# Study Guide: Binding the Inhibitor of Lysozyme (Ivy) from *Ciceribacter*

Target, inhibitor of lysozyme (Ivy): MKRASLILAALLCATPQTVLSGESGRFLPRVVAESETHRESLSALVKGRRDIPIWVRSMISRDTYVALASEAIEVDGKPMELFRACEPRNCPVSEIRVLFSPDGKRAVMMSRDVDRGVTLLGDPSPAERVRLEE

Starting binder, the first baseline: NFSIDLKLGYSKKAKTWYVNVEIDLDEDGPDYEEKVKKILKVAKEHKDLGAELAEGIKIMFQFNGLKDEKDIKEALEAAKKIIDSLIKELQ

Predicted starting complex, target first:
């Protein structure tokens, strides 16, 4: 475990980090920190938007929001990863759903907030919209 | 090592209560990834108790949308089961 773990950890770090596509059980703040592509796609969705809550608009720079473990899903026969997050202490009334393509280049989002209503970002397809609004 | 905190709070925005089982792990510890896997195992074992596994500042099990004393009591009883499992798994 001790010395053998160091050797195994080096191998695991090199191998698991290269197989990002189709993963599940991940938390959005960590994915944003580790993947420039996911970070850029998410930033492009939320940056400068006045029609979403502040905690959503600032989530690239402030990672204290509550994140649920992601789900691997299929939309129109294509693999996607569904992330859920919510406002700390206010999860029932302020939440988002984000769908990413496996490479992180396509991102679509739904923001639902009791004060601002529902906002769709990134021009989701009809099928994507169904999974975002569940 | 680790610590577990049980918190009860009220959301004025949602007009409901919440119960959190918060787990404080050493993110720099050599056992961090192993302990996260054990927490995921506990979440799977207790998926029917109404909690959601989440990560904010800490990893936590959340019971949201609690409307009254009955809901809070049920959440606290479920939280105790989760805490007992966490202690067993993380020791």
């Amino acid at each position: 475990m001790k010395r053998a773990s160091l050797i195994l950890a080096a191998l695991l770090c090199a191998t698991p980090q290269t197989v990002l596509s189709g993963e599940s059980g991940r938390f959005l703040p960590r994915v944003v920190a580790e993947s420039e592509t996911h970070r850029e796609s998410l930033s492009a969705l939320v940056k400068g938007r006045r029609d979403i809550p502040i905690w959503v608009r600032s989530m690239i720079s402030r990672d204290t929001y509550v994140a649920l473990a992601s789900e691997a899903i299929e939309v129109d026969g294509k693999p996607m990863e569904l992330f859920r997050a919510c406002e700390p202490r206010n999860c029932p009334v302020s939440e988002i759903r984000v769908l990413f393509s496996p490479d992180g280049k396509r991102a679509v989002m739904m923001s639902r907030d009791v004060d601002r209503g529902v906002t769709l970002l990134g021009d989701p397809s009809p099928a994507e919209r169904v999974r975002l609004e569940e | 090592n680790f610590s577990i905190d049980l918190k009860l709070g009220y959301s004025k925005k949602a007009k409901t209560w919440y119960v959190n089982v918060e787990i404080d792990l050493d993110e720099d510890g050599p056992d961090y990834e192993e302990k996260v896997k054990k927490i995921l195992k506990v979440a799977k074992e207790h998926k029917d108790l109404g909690a959601e596994l989440a990560e904010g500042i800490k990893i936590m099990f959340q019971f949201n949308g609690l409307k009254d004393e009955k809901d809070i009591k049920e959440a606290l009883e479920a939280a105790k089961k989760i805490i007992d499992s966490l202690i067993k798994e993380l020791q």

Every structure here, and every stated effect on binding, comes from a prediction model and not from a laboratory test.

## 1. K35R

Problem: Binder Lys35 sits on helix 1. Does the K35R variant hold on to the target more tightly?

Solution: Seemingly not; its predicted grip stays similar, and the baseline is kept. Neither Lys35 nor Arg35 has a steady contact with the target. The mutation also keeps the positive charge, so there is probably little for the interface to notice.

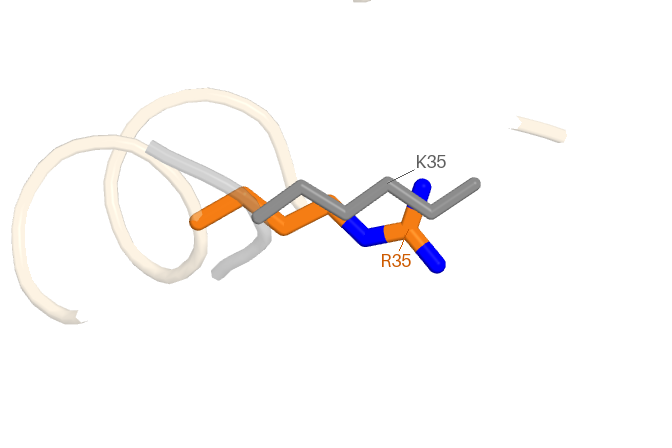
K35R on the binder, with the old side chain in gray and the new one in orange; no target residue, which would be blue, is close enough to be drawn. Each close-up shows one of several predicted models, with close polar atoms joined by dashes; a bond that most other predictions lack is treated as absent in the text.

## 2. A14S + E52R

Problem: Ala14 lies in a binder loop and Glu52 on strand 3. Weaker or stronger: the binder with A14S + E52R?

Solution: Weaker, by prediction, so the baseline stays. Ala14 packs against target Pro92 and Val93, while Ser14 keeps only Val93. Glu52 packs on target Leu68 and forms a salt bridge with target Arg84; Arg52 keeps the packing but loses the bridge. Placing a positive charge near Arg84 likely hurts, though the two mutations are not separated.

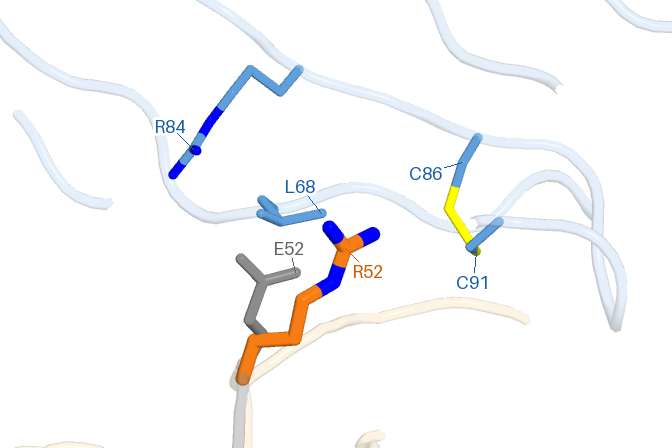
E52R beside target residues Leu68, Arg84, Cys86 and Cys91.

## 3. L53V + Q62S

Problem: Leu53 is on strand 3 of the binder and Gln62 on strand 4. Does the L53V + Q62S variant represent an improvement in binding to the target?

Solution: No, a predicted regression; the baseline stands. Leu53 makes only slight contact with target Leu68 and Ala69, and Val53 grazes those two plus Phe27 and Ala67. Gln62 lightly meets target Val66 and Cys91, whereas Ser62 has no steady contact. The shorter side chain at 62 may leave a gap, but the pair cannot be split.

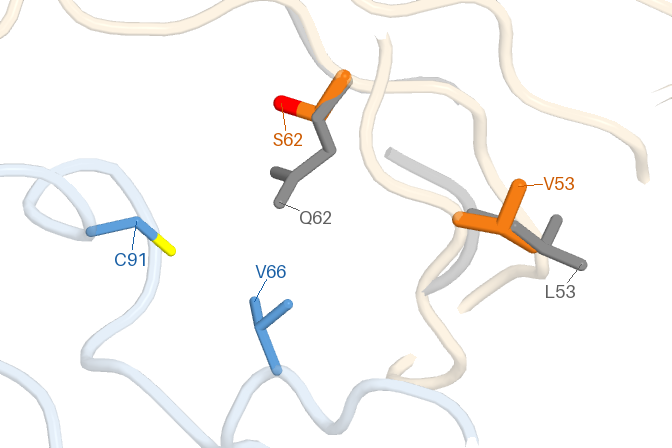
L53V and Q62S, with target residues Val66 and Cys91.

## 4. K13P

Problem: Lys13 is in the same binder loop as Ala14. Does K13P do anything to binding at all?

Solution: Yes, it is predicted to weaken it, and the baseline is unchanged. Lys13 forms salt bridges with target Glu87 and Asp113 and packs on Asn90, Val93 and Val114. Pro13 retains only the packing on Asn90. Proline carries no side-chain charge, so it cannot answer the target's acidic residues, which probably accounts for much of the loss.

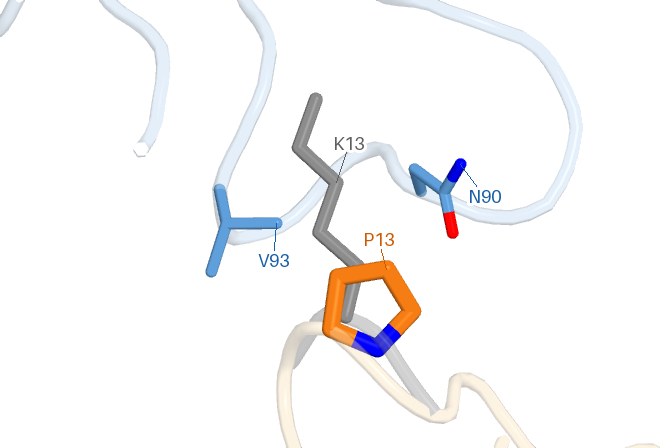
K13P near target Asn90 and Val93, with the old binder laid onto the new pose.

## 5. A14W + T16I

Problem: Here Ala14 changes along with Thr16, on strand 2 of the binder. Is there any binding benefit from A14W + T16I?

Solution: None. It's a predicted liability, and a large one; the baseline stays. Ala14 packs on target Pro92 and Val93, and Thr16 lightly meets Pro92. In the variant the model cannot place either new side chain with confidence. Tryptophan is far larger than alanine, so crowding is a reasonable suspicion, but the contribution of T16I is unknown.

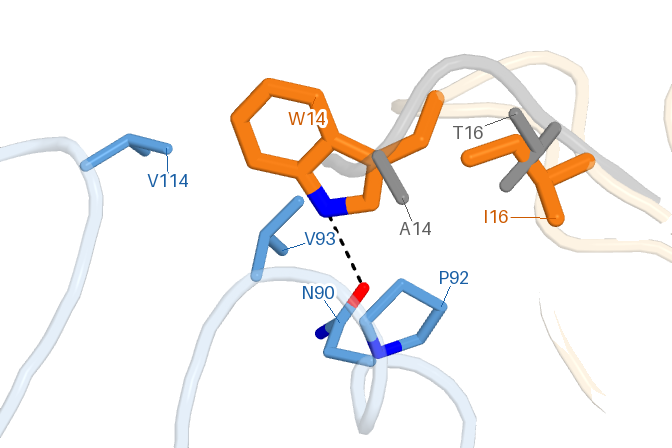
A14W and T16I, with target residues Asn90, Pro92, Val93 and Val114.

## 6. Y18L + E52Y

Problem: Tyr18 is on strand 2 of the binder, Glu52 on strand 3. Does the Y18L + E52Y variant hold on to the target more tightly?

Solution: Seemingly not; its predicted grip loosens, and the baseline remains. Tyr18 packs on target Arg89, but Leu18 makes only slight contact there. Tyr52 still packs on target Leu68, yet the salt bridge from Glu52 to Arg84 is gone. Losing a charge partner for Arg84 plausibly matters, though both changes may contribute.

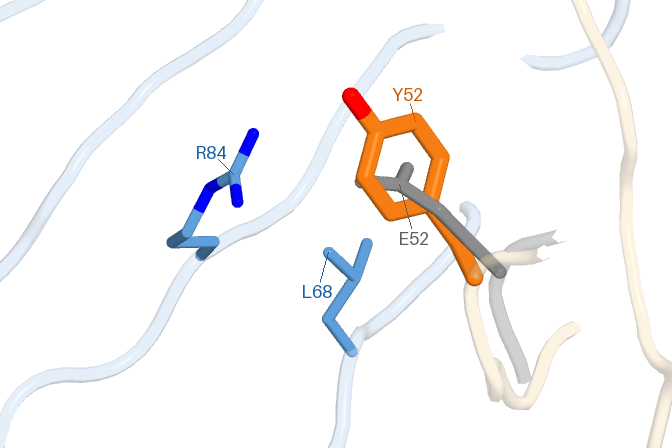
E52Y beside target residues Leu68 and Arg84.

## 7. E55S + N64Q

Problem: Glu55 is on strand 3 of the binder and Asn64 in a loop. Weaker or stronger: the binder with E55S + N64Q?

Solution: Weaker, according to the prediction; the baseline stays. Ser55 keeps the packing on target Phe27 and the backbone-to-backbone hydrogen bond with Ala67. Gln64 keeps Pro92 and adds packing on Cys91. The listed contacts therefore don't explain the drop. The whole pose shifts, which may be part of the story.

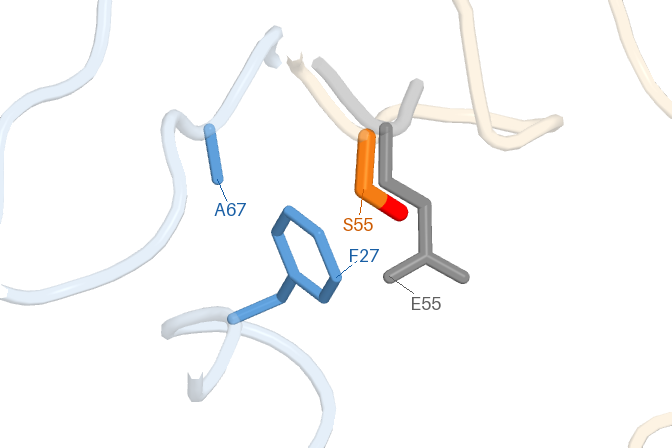
E55S beside target residues Phe27 and Ala67.

## 8. G56K

Problem: Gly56 lies in a binder loop after strand 3. Does the G56K variant represent an improvement in binding to the target?

Solution: No, a predicted regression, so the baseline holds. This happens despite added contact: Gly56 only grazes target Thr64, Tyr65 and Val66, while Lys56 packs on all three and on Pro88. Binder Glu55 also gains packing on target Arg30. A charged side chain may be a poor match for this largely nonpolar patch, so more contact need not mean better binding.

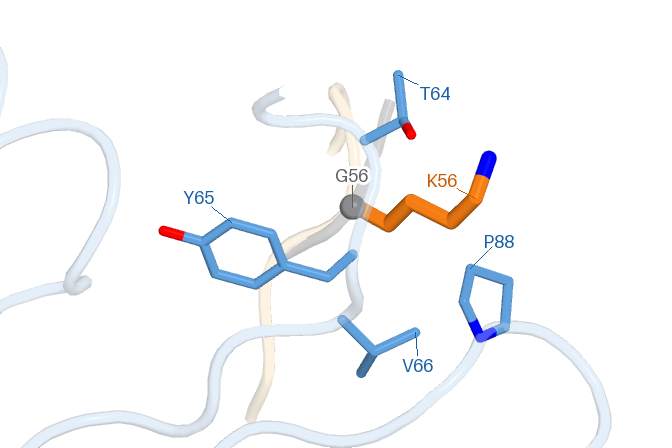
G56K with target residues Thr64, Tyr65, Val66 and Pro88.

## 9. A14Q + L53P

Problem: This candidate alters loop residue Ala14 and strand 3 residue Leu53 of the binder. Does A14Q + L53P do anything to binding at all?

Solution: Yes, it is predicted to weaken it greatly; the baseline is kept. Gln14 still packs on target Pro92 and Val93, and Pro53 even gains a backbone-to-backbone hydrogen bond with Ala69. These contacts don't account for the fall. Proline's rigidity within a strand is one possible cause, but the pair leaves this open.

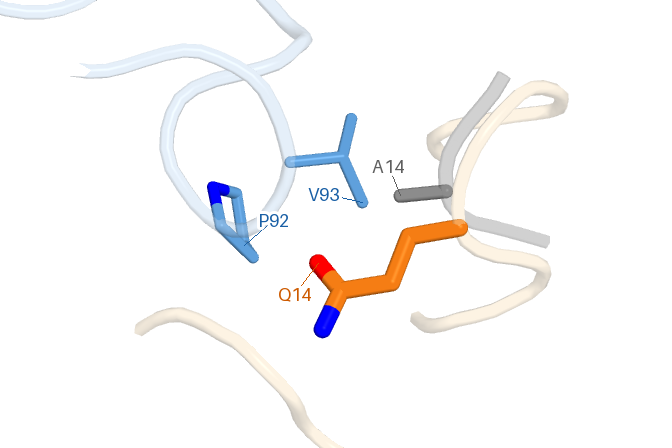
A14Q beside target residues Pro92 and Val93.

## 10. K13Y

Problem: Lys13, in the binder loop, is replaced by an aromatic residue. Is there any binding benefit from K13Y?

Solution: None. It's a predicted liability, again a large one, and the baseline stays. Tyr13 packs on target Asn90 but gives up the salt bridges with Glu87 and Asp113 and the packing on Val93 and Val114. Elsewhere, binder Tyr18 stops packing on target Arg89. As with K13P, losing the positive charge is the likely core of the problem.

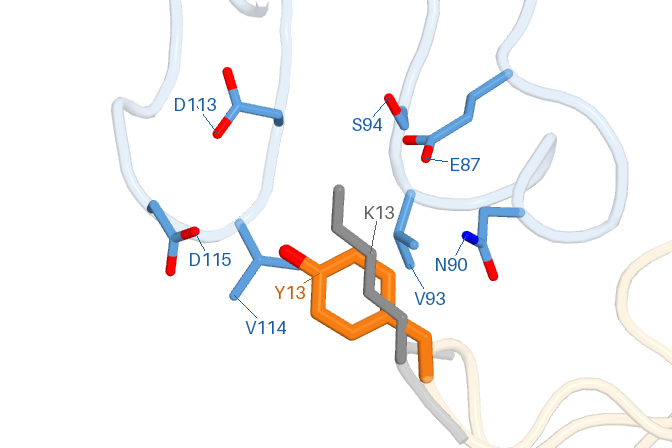
K13Y among target residues Glu87, Asn90, Val93, Ser94, Asp113, Val114 and Asp115.

## 11. Y18W + E33D

Problem: Tyr18 is on strand 2 of the binder and Glu33 on helix 1. Does the Y18W + E33D variant hold on to the target more tightly?

Solution: Seemingly not; its grip is predicted to loosen, and the baseline stays. Asp33 gains a salt bridge with target Arg30, where Glu33 had no steady contact. Trp18, however, only grazes target Arg89, on which Tyr18 packs. The new bridge evidently does not make up for whatever is lost, perhaps including that packing.

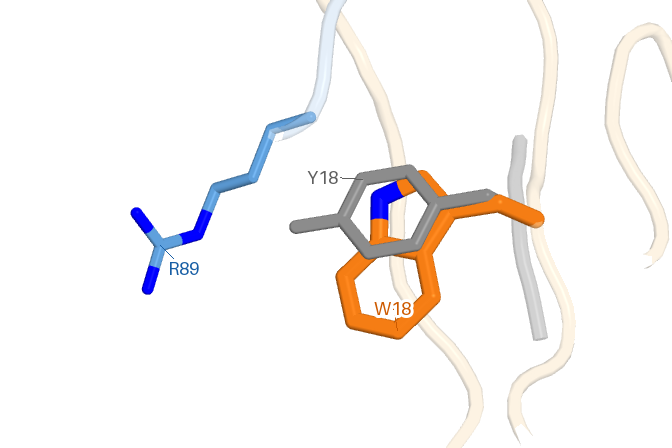
Y18W beside target Arg89.

## 12. L40Q

Problem: Leu40 is on helix 1 of the binder. Weaker or stronger: the binder with L40Q?

Solution: Stronger, by prediction, and this candidate becomes the new baseline. Leu40 has no steady contact with the target. Gln40 forms a hydrogen bond to the backbone of target Gly25. A polar side chain can make such a bond and leucine's cannot, which likely explains the gain.

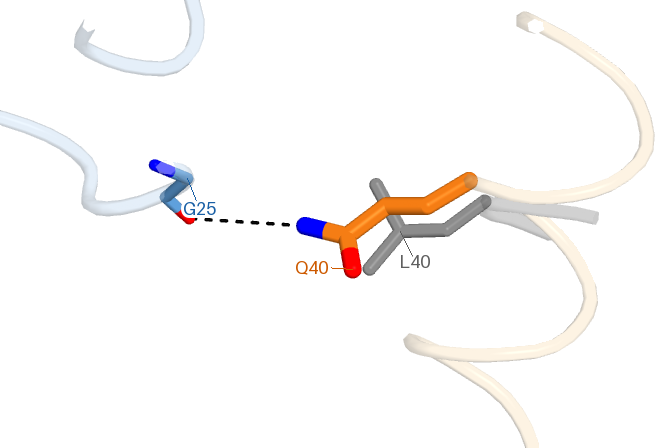
L40Q beside target Gly25.

## 13. E55Y + G56L

Problem: Starting from the L40Q baseline, neighboring residues on strand 3 and in the following loop change together. Does the E55Y + G56L variant represent an improvement in binding to the target?

Solution: Yes, a predicted improvement, and it is carried forward as the baseline. Tyr55 keeps the packing on target Phe27 and the backbone bond with Ala67, but loses Glu55's salt bridge with Arg30. Leu56 packs on target Thr64, Tyr65, Val66 and Pro88, where Gly56 only grazed Tyr65 and Val66. Nearby, binder Leu53 gains packing and a backbone bond with Ala69, and Ala54 packs on Leu68. Added nonpolar contact probably outweighs the lost bridge; neither mutation can claim sole credit.

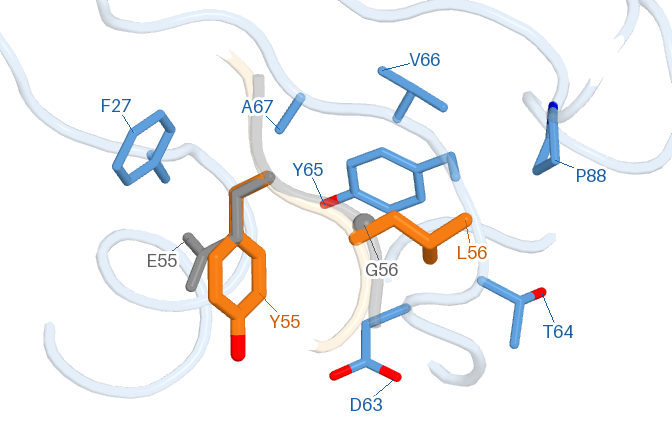
E55Y and G56L with target residues Phe27, Asp63, Thr64, Tyr65, Val66, Ala67 and Pro88.

## 14. A14L

Problem: Ala14 in the binder loop is now changed alone. Does A14L do anything to binding at all?

Solution: Yes, it is predicted to weaken it severely, so the baseline stays. Ala14 packs on target Pro92 and Val93, but the model gives Leu14 no trustworthy placement. Leucine is nonpolar like alanine but bulkier, so size is the likelier fault.

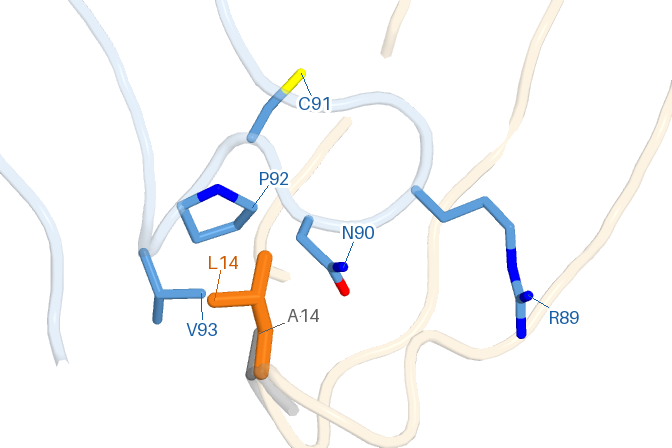
A14L, with the variant laid onto the earlier design's pose, near target residues Arg89, Asn90, Cys91, Pro92 and Val93.

## 15. Y18E + Y55I

Problem: Two binder tyrosines, on strands 2 and 3, are replaced. Is there any binding benefit from Y18E + Y55I?

Solution: None. It's a predicted liability of large size, and the baseline is kept. Glu18 still packs on target Arg89 and adds a salt bridge with it, and Ile55 keeps Tyr55's contacts with Phe27 and Ala67. The losses lie elsewhere: Gln40 drops its bond to Gly25, and Leu53 loses its packing on Phe27 and its backbone bond with Ala69. Which mutation causes this is unclear.

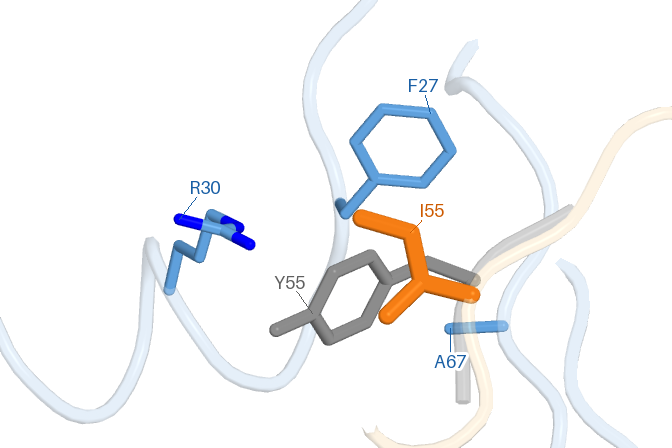
Y55I beside target residues Phe27, Arg30 and Ala67.

## 16. L56I

Problem: Leu56 in the binder loop becomes its isomer, isoleucine. Does the L56I variant hold on to the target more tightly?

Solution: Seemingly not; its predicted grip loosens a great deal, and the baseline stays. Ile56 packs on the same four target residues as Leu56: Thr64, Tyr65, Val66 and Pro88. Elsewhere, binder Lys13 loses a salt bridge with target Asp115, and Met60 stops packing on Val66. The different side-chain shape may disturb the fit, but the contacts don't fully explain so large a drop.

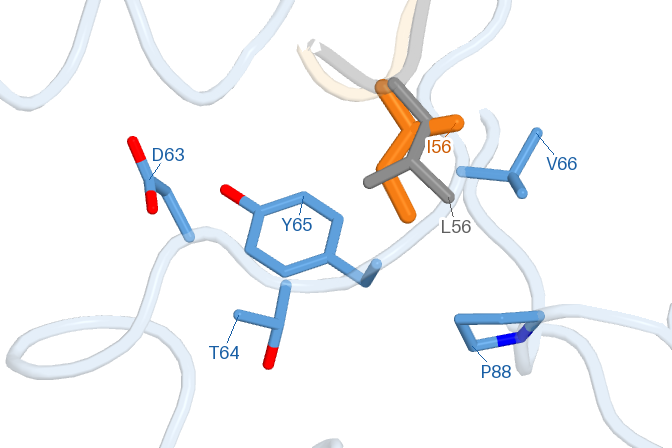
L56I with target residues Asp63, Thr64, Tyr65, Val66 and Pro88.

## 17. I57M + Q62M

Problem: Ile57 is in a binder loop and Gln62 on strand 4. Weaker or stronger: the binder with I57M + Q62M?

Solution: Stronger, by prediction, and the pair joins the baseline. Gln62 only grazes target Val66 and Cys91; Met62 packs on both and on Leu68. Residue 57 has no steady target contact before or after, and binder Ile59 loses its packing on Phe27. A longer nonpolar side chain at 62 suits these neighbors, a likely source of the gain, though I57M is not tested alone.

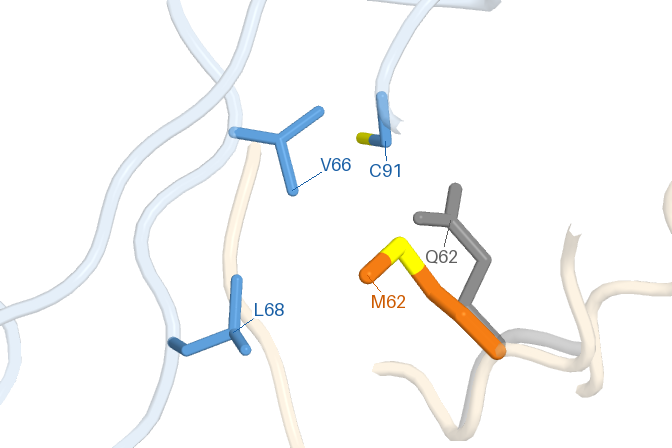
Q62M with target residues Val66, Leu68 and Cys91.

## 18. L56Y

Problem: Leu56 is changed once more, this time to an aromatic residue. Does the L56Y variant represent an improvement in binding to the target?

Solution: No; binding is predicted to be neither better nor worse, and the baseline stays. Tyr56 packs on the same target residues as Leu56: Thr64, Tyr65, Val66 and Pro88. Binder Met60 again loses its packing on Val66, as in L56I, yet here without a penalty. That loss alone is therefore unlikely to explain the failure of L56I.

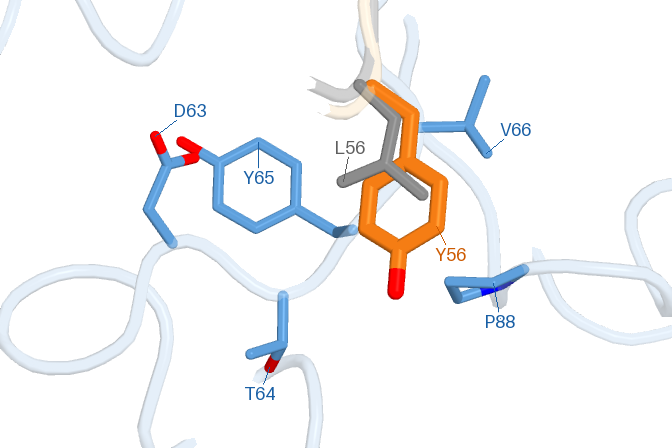
L56Y with target residues Asp63, Thr64, Tyr65, Val66 and Pro88.

## The best design

The overall best is the baseline reached with I57M + Q62M, which also carries L40Q and E55Y + G56L. It is predicted to bind far better than the starting binder.

Final binder: NFSIDLKLGYSKKAKTWYVNVEIDLDEDGPDYEEKVKKIQKVAKEHKDLGAELAYLMKIMFMFNGLKDEKDIKEALEAAKKIIDSLIKELQ

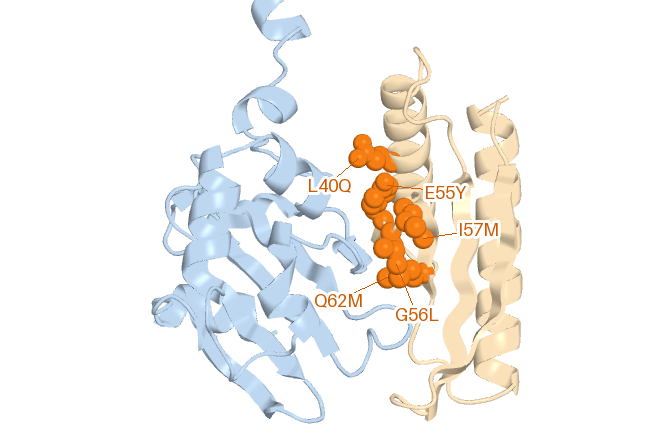
The whole final complex, with the target in pale blue, the binder in pale orange, and the side chains that differ from the start as orange spheres.

## What this target wants from a binder

The predictions favor a lysine at binder position 13, facing the target's acidic Glu87, Asp113 and Asp115; both uncharged replacements lose. Position 14 favors small, nonpolar alanine against Pro92 and Val93. Leucine fails there alone, while serine, glutamine and tryptophan fail only in pairs.

Tyrosine at 18, against Arg89, and glutamate at 52, bridging to Arg84, also look worth keeping, although every change at either came with another mutation. Glutamine at 40 reaches Gly25's backbone and is favored on its own evidence.

Around Phe27, Val66, Leu68 and Pro88, the predictions favor nonpolar or aromatic cover: tyrosine at 55, leucine or tyrosine at 56, and methionine at 62. The support for 55 and 62 comes from paired changes. At 56, avoid lysine and isoleucine, which touch the same residues yet lose. Contact helps only when charge, size and shape suit the surface too.